Target, nucleoid-associated protein H0W05_06440 from the Terrabacteria group: MPKQPNVNQMLKQVQQMQADMMKAQEELNAEVVEASAGGGMVTVKVSGGLEVREVVIDPQAVDPEDLELLQDMVLAATNEAIRSAQELASKRMSAASGGLDQLTGPGGPLGGLGLPGA

Starting minibinder, 74 residues: SINRAARRFRRYIRRPNRRINRRLDELQERIEESEDPSEEELEEQLAELISIIELIADSLRAYEAYIESFNDLQ

Predicted starting complex, target first:
Amino acid sequence: MPKQPNVNQMLKQVQQMQADMMKAQEELNAEVVEASAGGGMVTVKVSGGLEVREVVIDPQAVDPEDLELLQDMVLAATNEAIRSAQELASKRMSAASGGLDQLTGPGGPLGGLGLPGA
Amino acid sequence: SINRAARRFRRYIRRPNRRINRRLDELQERIEESEDPSEEELEEQLAELISIIELIADSLRAYEAYIESFNDLQ
């Protein structure tokens, strides 16, 4: 009677899925999006790991008599760059979650295990 | 701040992945040491694999919740 679940082969499938997800997370953390304000006078760069990496200010954006305008441009560019980075991260995590569903869902290598939540 | 981002990357990505990988390695060693496992041993190996899969799913859910909640800067 061929009733031999190949736990070693199932383990290798899970190991490969975990490695692929880790690689995607590392690549996401290294990716950078940017946003600008003031027609390009201020640019902010944010990683997919939600880290602000760079703020670039054109010297023409600096008016010592009106620093509030510069502050507003930095705020606008920063908030937009963070929003864009959150969208990037959300898309990549949706793909990673789909990988788990593909592995544990019907017809997948682990679909016969009755796994919860995946 | 930059230090907070590095700490969150370790908390939500590196630490959970290290824990998951350690348990996968330990399960692999257990399987390699049981050349002709009893039905009971095989069931325990499968239960551990399922538990690890649940840990992976929980880790992804926690990371997704962190990403969705990050934008509280305003």

The binder's two helices lay along the target helix running from Val7 to Asn29, which offered both nonpolar side chains (Leu11, Val14, Met17, Met21) and glutamines (Gln15, Gln18, Gln25). The second binder helix and its tail also reached target Leu50, Ile82, Met93, Leu115 and Pro116.

All structures and effects on binding were computed, not measured, and reflect how a structure prediction model judged the interface. Each mutant was built on the best design so far and compared with it. Residues belong to the binder unless marked as the target's.

## Mutant 1

This mutant had methionine in place of Asn21, tyrosine in place of Leu24 and tyrosine in place of Asn71. Leu24 had rested against target Gln15 and Gln18, while both asparagines only grazed the target. It ranked far worse than the start. Tyr24 added contacts with target Leu11 and Val14, including a backbone hydrogen bond, and Tyr71 lay against target Gln86. These gains did not explain the drop, though Phe9's loss of target Asn29 may have reflected a shifted helix.

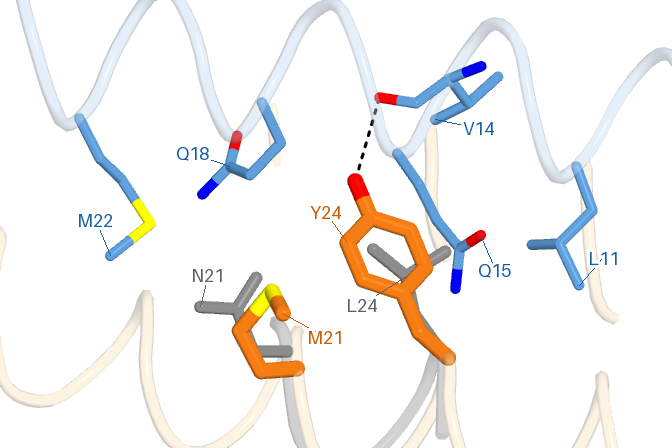
Tyrosine in place of Leu24 and methionine in place of Asn21, with old side chains gray, new ones orange, and target Leu11, Val14, Gln15, Gln18 and Met22 blue. Throughout, dashed lines are the polar contacts of just the one model drawn; the description keeps to bonds found in a majority of the models.

## Mutant 2

Methionine went in place of Ile50, arginine in place of Ile67 and valine in place of Leu73. The originals had touched target Leu115, Leu50 and Ile82, respectively. The prediction was essentially unchanged. Met50 added target Leu113, Arg67 met target Ala89 and Gln86, and Val73 had no lasting contact, so gains and losses may have cancelled.

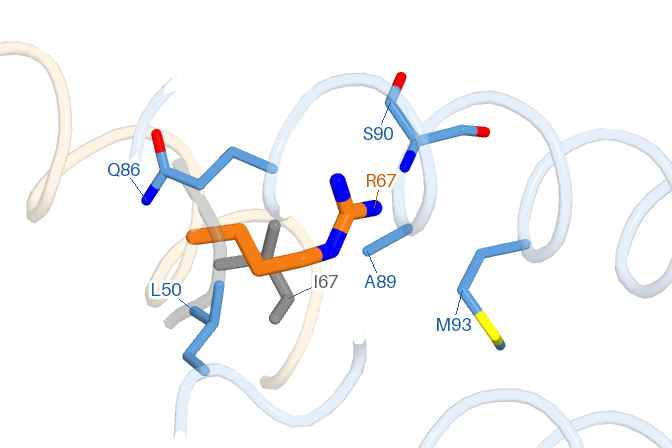
Arginine in place of Ile67, near target Leu50, Gln86 and Ala89.

## Mutant 3

The mutations were serine in place of Asn21, tryptophan in place of Leu24 and serine in place of Gln28. Asn21 had brushed target Gln18 and Met22, Leu24 had covered target Gln15 and Gln18, and Gln28 had hydrogen-bonded to that Gln15. The mutant came out far behind in the prediction. Its placement was too uncertain to read contacts. Like mutant 1, it removed Asn21 and put a large ring at position 24, making both changes suspects.

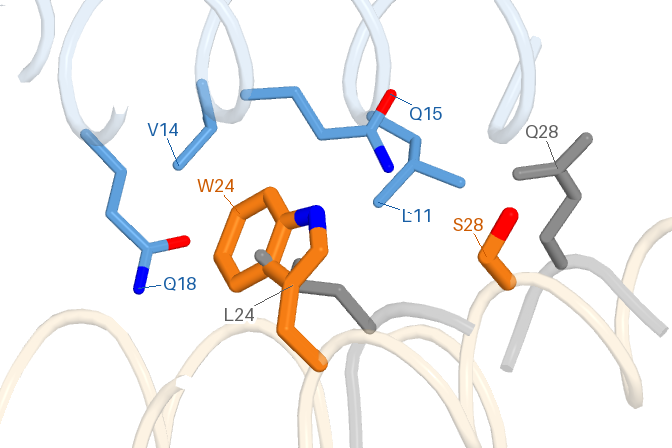
Tryptophan in place of Leu24 and serine in place of Gln28, with target Leu11, Val14, Gln15 and Gln18.

## Mutant 4

Arginine in place of Ile67 was paired with isoleucine in place of Leu73, changing residues that had touched target Leu50 and Ile82. The pair ranked level with the start. Arg67 lay against target Leu50 and Ala89, its long carbon stem perhaps standing in for isoleucine. Ile73 made no stable contact, suggesting that this tail position mattered little.

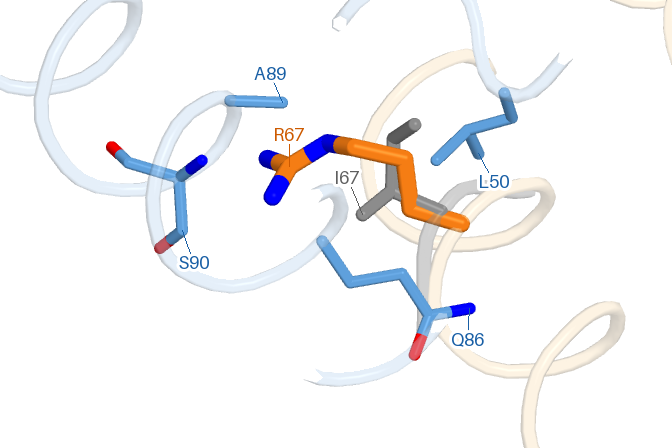
Arginine in place of Ile67, beside target Leu50, Gln86, Ala89 and Ser90.

## Mutant 5

Here glutamate stood in place of Gln28, which had contacted target Leu11 and Gln15, and aspartate in place of Glu64, which had no regular partner. The change was predicted to be harmless. Glu28 kept both contacts, probably because it resembles glutamine in shape and can still accept a hydrogen bond. Asp64 stayed off the target.

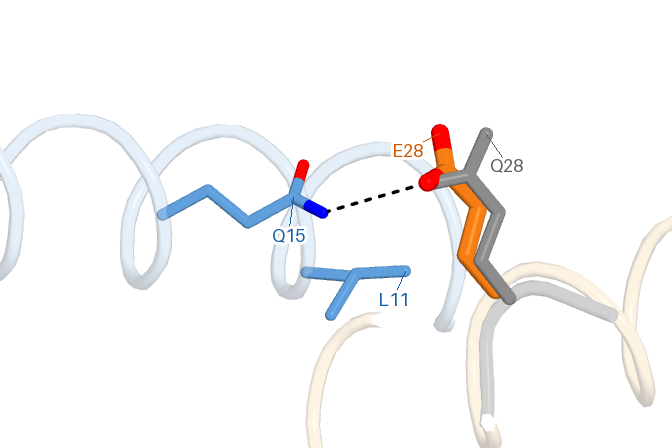
Glutamate in place of Gln28, with target Leu11 and Gln15.

## Mutant 6

This mutant carried tryptophan in place of Phe9 and leucine in place of Gln28. Phe9 had leaned on target Glu26 and Asn29, and Gln28 on target Leu11 and Gln15. It came out ahead in the prediction, and both mutations were carried forward. Trp9 spanned target Gln25, Asn29 and Gly49, while Leu28 kept target Leu11 but gave up the hydrogen bond. The broader ring or the more nonpolar residue at 28 may have buried more surface.

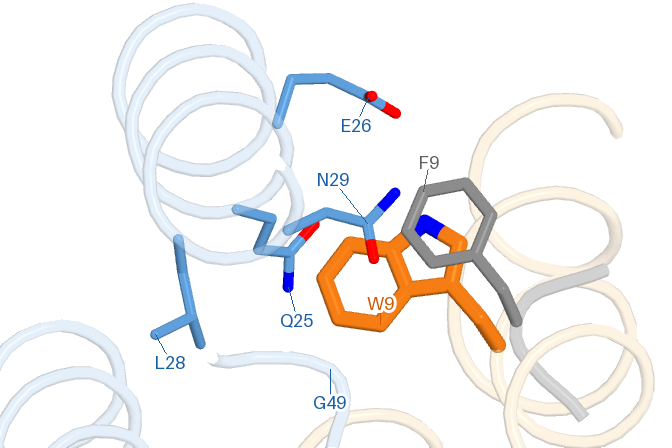
Tryptophan in place of Phe9, among target Gln25, Glu26, Asn29 and Gly49.

## Mutant 7

Isoleucine was put in place of Ala57 and aspartate in place of Arg61, residues that had only skimmed target Leu100 and Gly117, respectively. The result ranked worse than the best design so far. Ile57 reached target Leu100 and Pro116, but Asp61 had no steady partner and Ile56 lost target Met21. Extra bulk may have displaced the helix, or the charge reversal may have been costly.

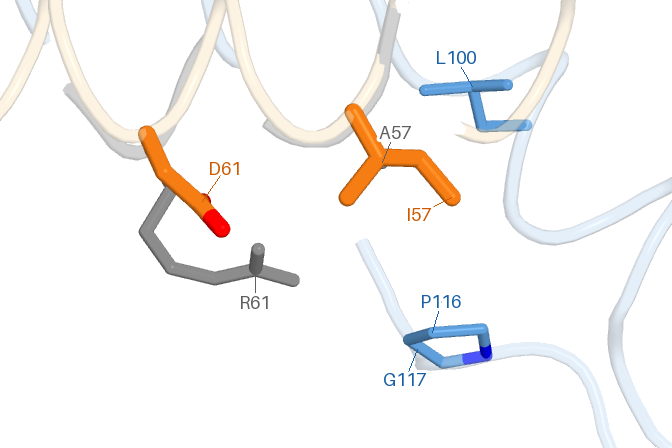
Isoleucine in place of Ala57 and aspartate in place of Arg61, near target Leu100, Pro116 and Gly117.

## Mutant 8

Threonine in place of Leu28 came with phenylalanine in place of Tyr63. The old side chains had rested on target Leu11 and Met93, respectively. The ranking hardly moved. Thr28 traded nonpolar contact for a hydrogen bond to target Gln15, and Phe63 stayed on target Met93. Neither Leu28 nor the tyrosine hydroxyl seemed essential.

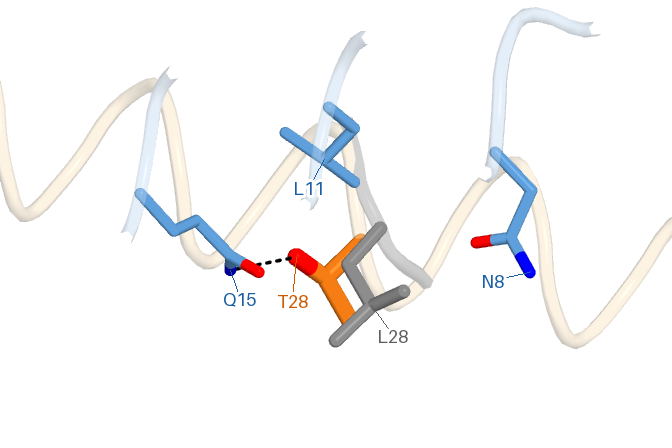
Threonine in place of Leu28, with target Asn8, Leu11 and Gln15.

## Mutant 9

The mutations were threonine in place of Ser34, alanine in place of Leu49 and valine in place of Ala57. Ser34 had no stable contact, Leu49 had nestled among target Met10, Leu11 and Val14, and Ala57 had grazed target Leu100. The set was predicted to be very harmful. Ala49 retained only target Leu11, Ile31 lost target Val7 and Leu11, and Val57 met target Pro116. Shrinking Leu49 plausibly hollowed out a hydrophobic cluster, although bulk at 57 may have contributed.

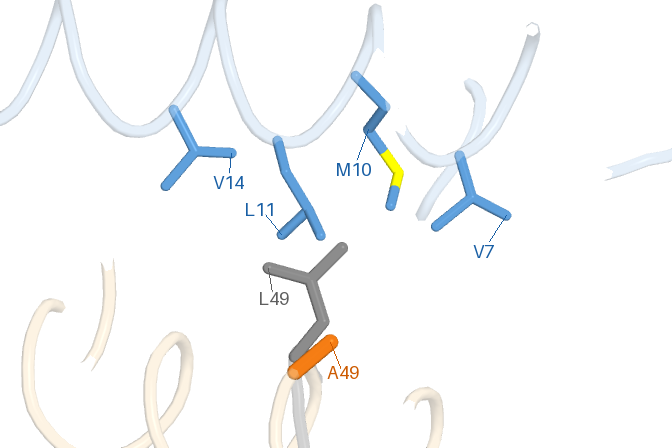
Alanine in place of Leu49, facing target Val7, Met10, Leu11 and Val14.

## Mutant 10

Valine went in place of Ile31, which had touched target Val7, Asn8 and Leu11, and phenylalanine in place of Tyr63, which had touched target Met93. This mutant came out about even in the prediction. Val31 kept only target Asn8, while Phe63 held its contact. The end of the first helix apparently tolerated a smaller side chain.

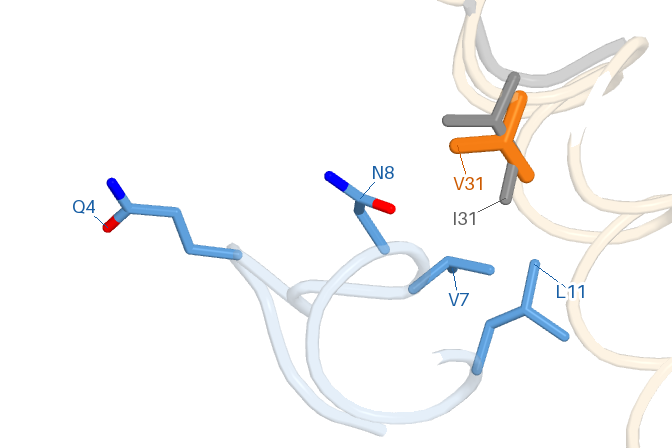
Valine in place of Ile31, near target Val7, Asn8 and Leu11.

## Mutant 11

This mutant had methionine in place of Ala5, phenylalanine in place of Trp9 and valine in place of Ile67. On the target, Ala5 had met Glu51; Trp9 had met Gln25, Asn29 and Gly49; and Ile67 had met Gln86, Ala89 and Met93. It ranked worse. Met5 kept its partner, Phe9 returned to target Glu26 and Asn29, and Val67 lay on target Ala89 and Ser90. Losing the broad ring was a plausible cause, but was not tested alone.

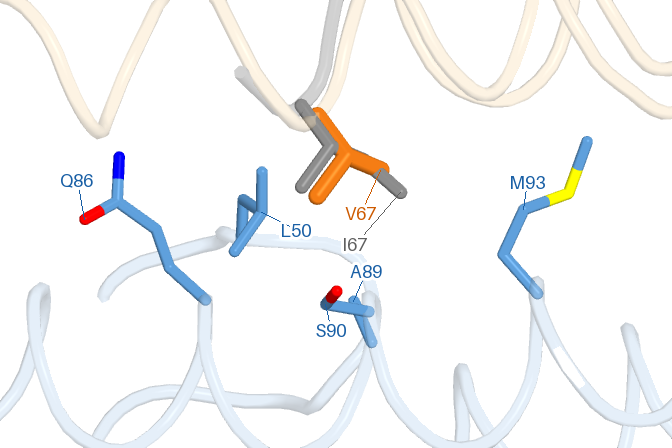
Valine in place of Ile67, with target Gln86, Ala89, Ser90 and Met93.

## Mutant 12

Alanine stood in place of Pro16, threonine in place of Leu28 and proline in place of Phe70. Pro16 had no lasting contact, Leu28 had touched target Leu11, and Phe70 had covered target Leu50, Ile82 and Gln86. The combination was predicted to be helpful and became the best design so far.

Thr28 hydrogen-bonded to target Gln15, and Pro70 kept only target Leu50. Ile2 gained target Ile82 and Asn3 bonded to the backbone of target Val52, while Trp9 left target Gln25 and Asn29. Removing a proline from the first helix, or stiffening the tail with one, may have let the binder's N-terminus settle differently. Thr28 seemed a less likely cause, given mutant 8.

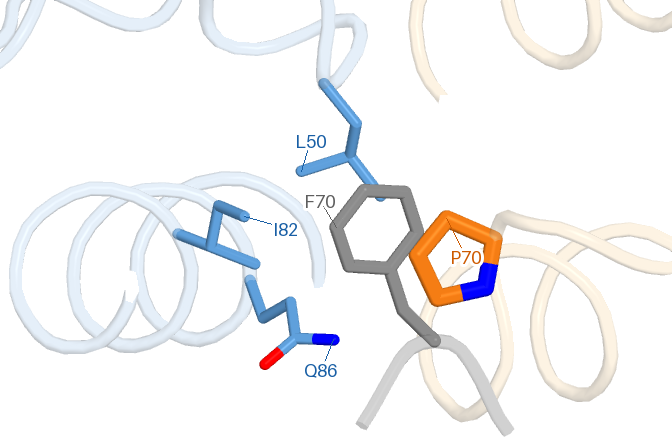
Proline in place of Phe70, beside target Leu50, Ile82 and Gln86.

## Mutant 13

The mutations were glutamine in place of Ile13, arginine in place of Glu29 and valine in place of Ile31. Ile13 had brushed target Gln25, Glu29 had no regular partner, and Ile31 had touched target Asn8. The mutant ranked about the same. Gln13 settled against target Gln25, Val31 added target Leu11, and Arg29 stayed free. These positions were probably peripheral.

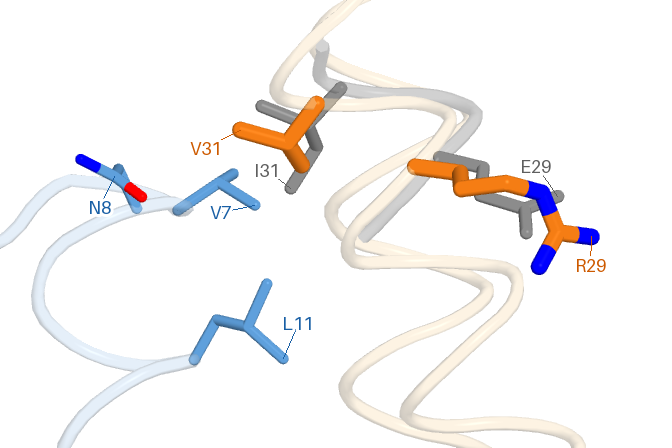
Valine in place of Ile31 and arginine in place of Glu29, with target Val7, Asn8 and Leu11.

## Mutant 14

Valine went in place of both Gln45 and Glu54, and aspartate in place of Tyr63. Gln45 had skimmed target Val7, Glu54 had rested on target Leu115, and Tyr63 had covered target Met93 while bonding to the backbone of target Ala89. The mutant came out behind in the prediction. Both valines made only glancing contact, and Asp63 exchanged its partners for a hydrogen bond to target Gln25. Losing the ring may have hurt, as may a new approach between like charges, Arg10 and target Arg53.

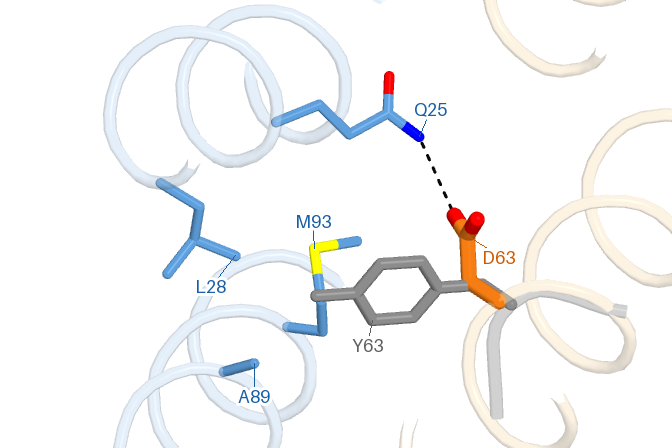
Aspartate in place of Tyr63, among target Gln25, Leu28, Ala89 and Met93.

## Mutant 15

Aspartate in place of Glu43 accompanied valine in place of Ile67. Glu43 had no steady contact, whereas Ile67 had met target Leu50, Gln86 and Ala89. The pair was predicted to be harmless. Asp43 remained free, and Val67 kept target Ala89 and the backbone hydrogen bond to target Gln86. That bond needs no particular side chain, which may explain the tolerance.

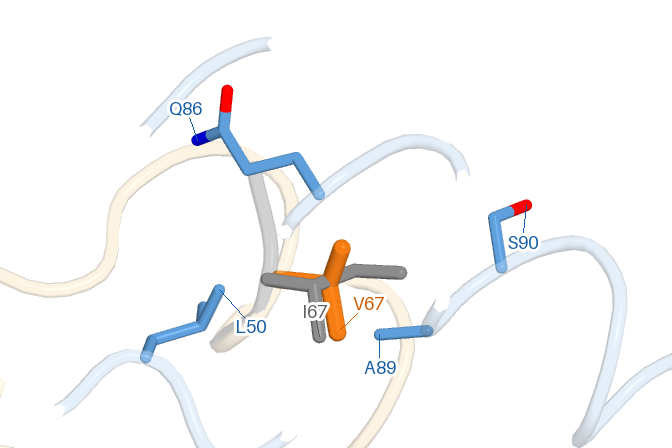
Valine in place of Ile67, near target Leu50, Gln86 and Ala89.

## Mutant 16

This mutant carried tyrosine in place of both Ile2 and Arg10, and valine in place of Ile50. Ile2 had touched target Ile82, Arg10 had formed a salt bridge with target Glu51, and Ile50 had touched target Leu113. It ranked worse. Tyr2 added target Leu50 and Val52, Tyr10 met target Asn29, and Val50 moved to target Leu115. The lost salt bridge may have mattered, although Arg7 took it over. Contacts lost by Leu46, Glu54 and Arg61 offered another explanation.

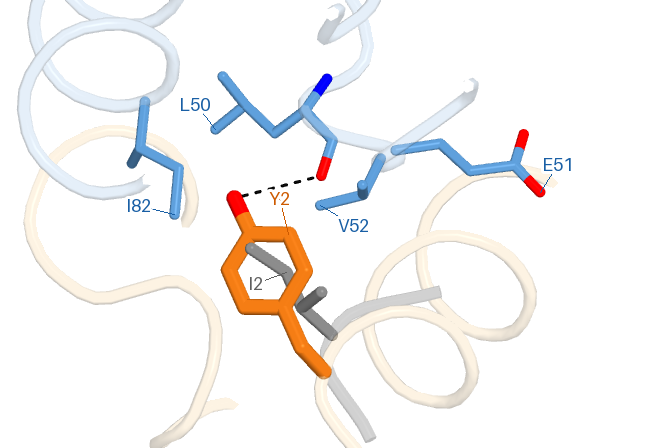
Tyrosine in place of Ile2, with target Leu50, Glu51, Val52 and Ile82.

## Mutant 17

Isoleucine was put in place of Ala57, which had grazed target Leu100, and leucine in place of Tyr66, which had lain on target Leu50 and bonded to the backbone of target Gly49. Together they were predicted to be harmful. Ile57 reached target Leu100 and Pro116, but Leu66 had no lasting contact and Ile67 also left target Leu50. A looser hold on that loop, crowding at 57, or both could have been responsible.

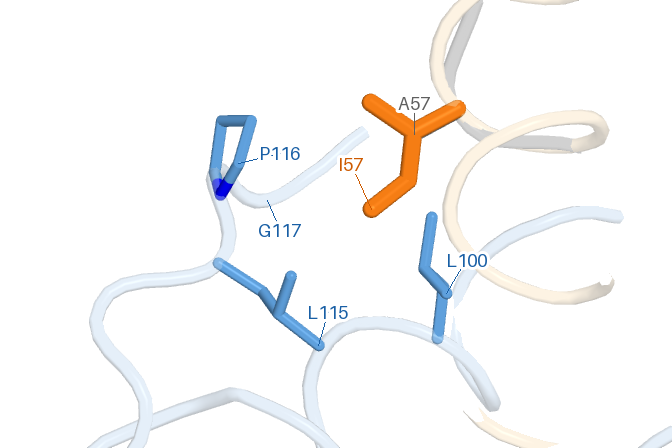
Isoleucine in place of Ala57, beside target Leu100, Leu115 and Pro116.

## Mutant 18

Methionine stood in place of both Leu24 and Arg61. Leu24 had contacted target Gln15 and Gln18, and Arg61 target Pro116. The prediction showed no clear difference. Met24 added target Leu11 and Val14, Met61 came away, and Asn21 lost its hydrogen bond to target Gln18. A flexible chain may have fitted position 24 more easily than the rings tried earlier.

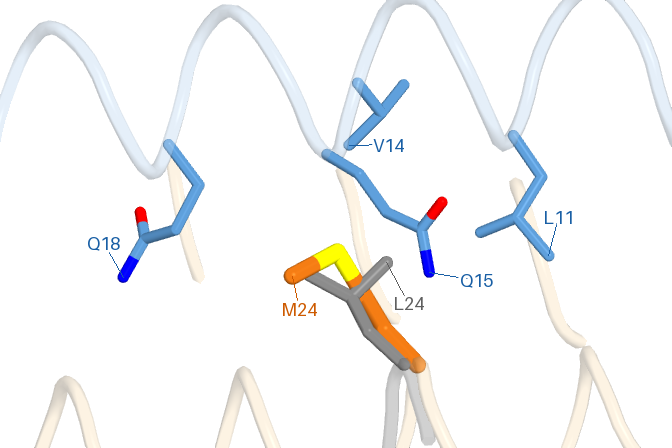
Methionine in place of Leu24, facing target Leu11, Val14, Gln15 and Gln18.

## Mutant 19

Glutamate went in place of Thr28, which had hydrogen-bonded to target Gln15, and threonine in place of Ser38, a loop residue without a stable partner. The mutant ranked level with the best design so far and was not kept. Glu28 retained the bond, touched target Leu11 and formed a salt bridge with target Lys12, while Thr38 stayed free. Competition from water may have left the new bridge little value.

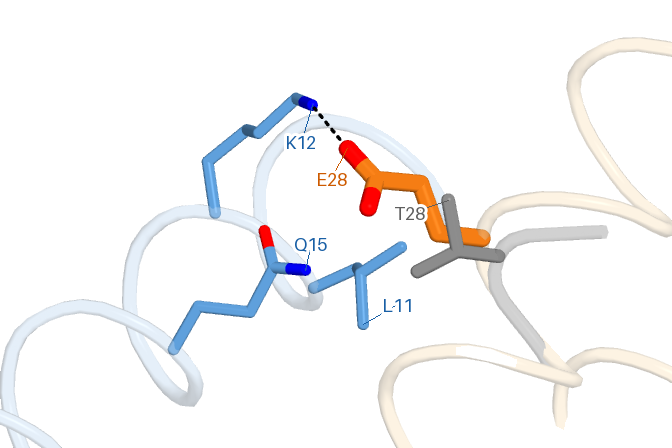
Glutamate in place of Thr28, with target Leu11, Lys12 and Gln15.

## The best design and what the predictions favor

Mutant 12 was the best overall and ranked far better than the start: SINRAARRWRRYIRRANRRINRRLDELTERIEESEDPSEEELEEQLAELISIIELIADSLRAYEAYIESPNDLQ

It carried tryptophan in place of Phe9, alanine in place of Pro16, threonine in place of Gln28 and proline in place of Phe70. Its interface was predicted with confidence.

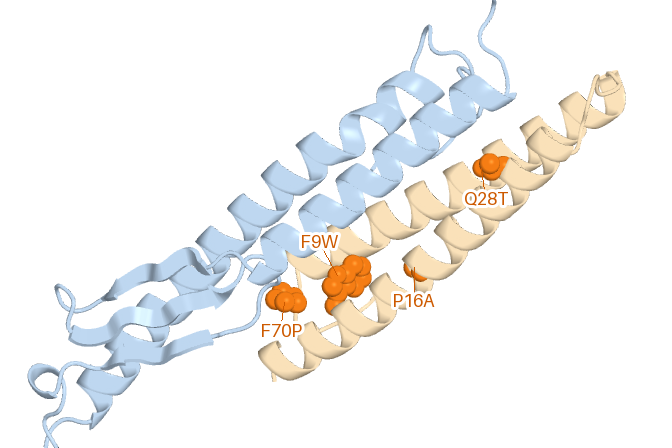
The final complex, with the target pale blue, the binder pale orange and side chains that differ from the start as orange spheres.

The predictions favor a nonpolar stripe on the binder's second helix, with Leu49, Ile53, Ile56 and Leu60 covering target Met10, Leu11, Val14, Met17 and Met21. Beyond it, they favor an aromatic ring at 63 against target Met93 and tyrosine at 66 beside target Gly49 and Leu50. On the first helix, the preferred design pairs Asn17, Asn21 and Thr28 with the target's glutamines, and Ile2, Asn3 and Arg10 with target Ile82, Val52 and Glu51. Trp9, Ala16 and Pro70 are worth keeping, though none was tested alone, while positions 28, 31 and 67 allow some variety.

The cautions also come from combined mutations. The predictions favor leucine or methionine at 24 over a large ring, and alanine at 57 over a branched side chain. They argue against shrinking Leu49 or stripping the rings from 63 and 66.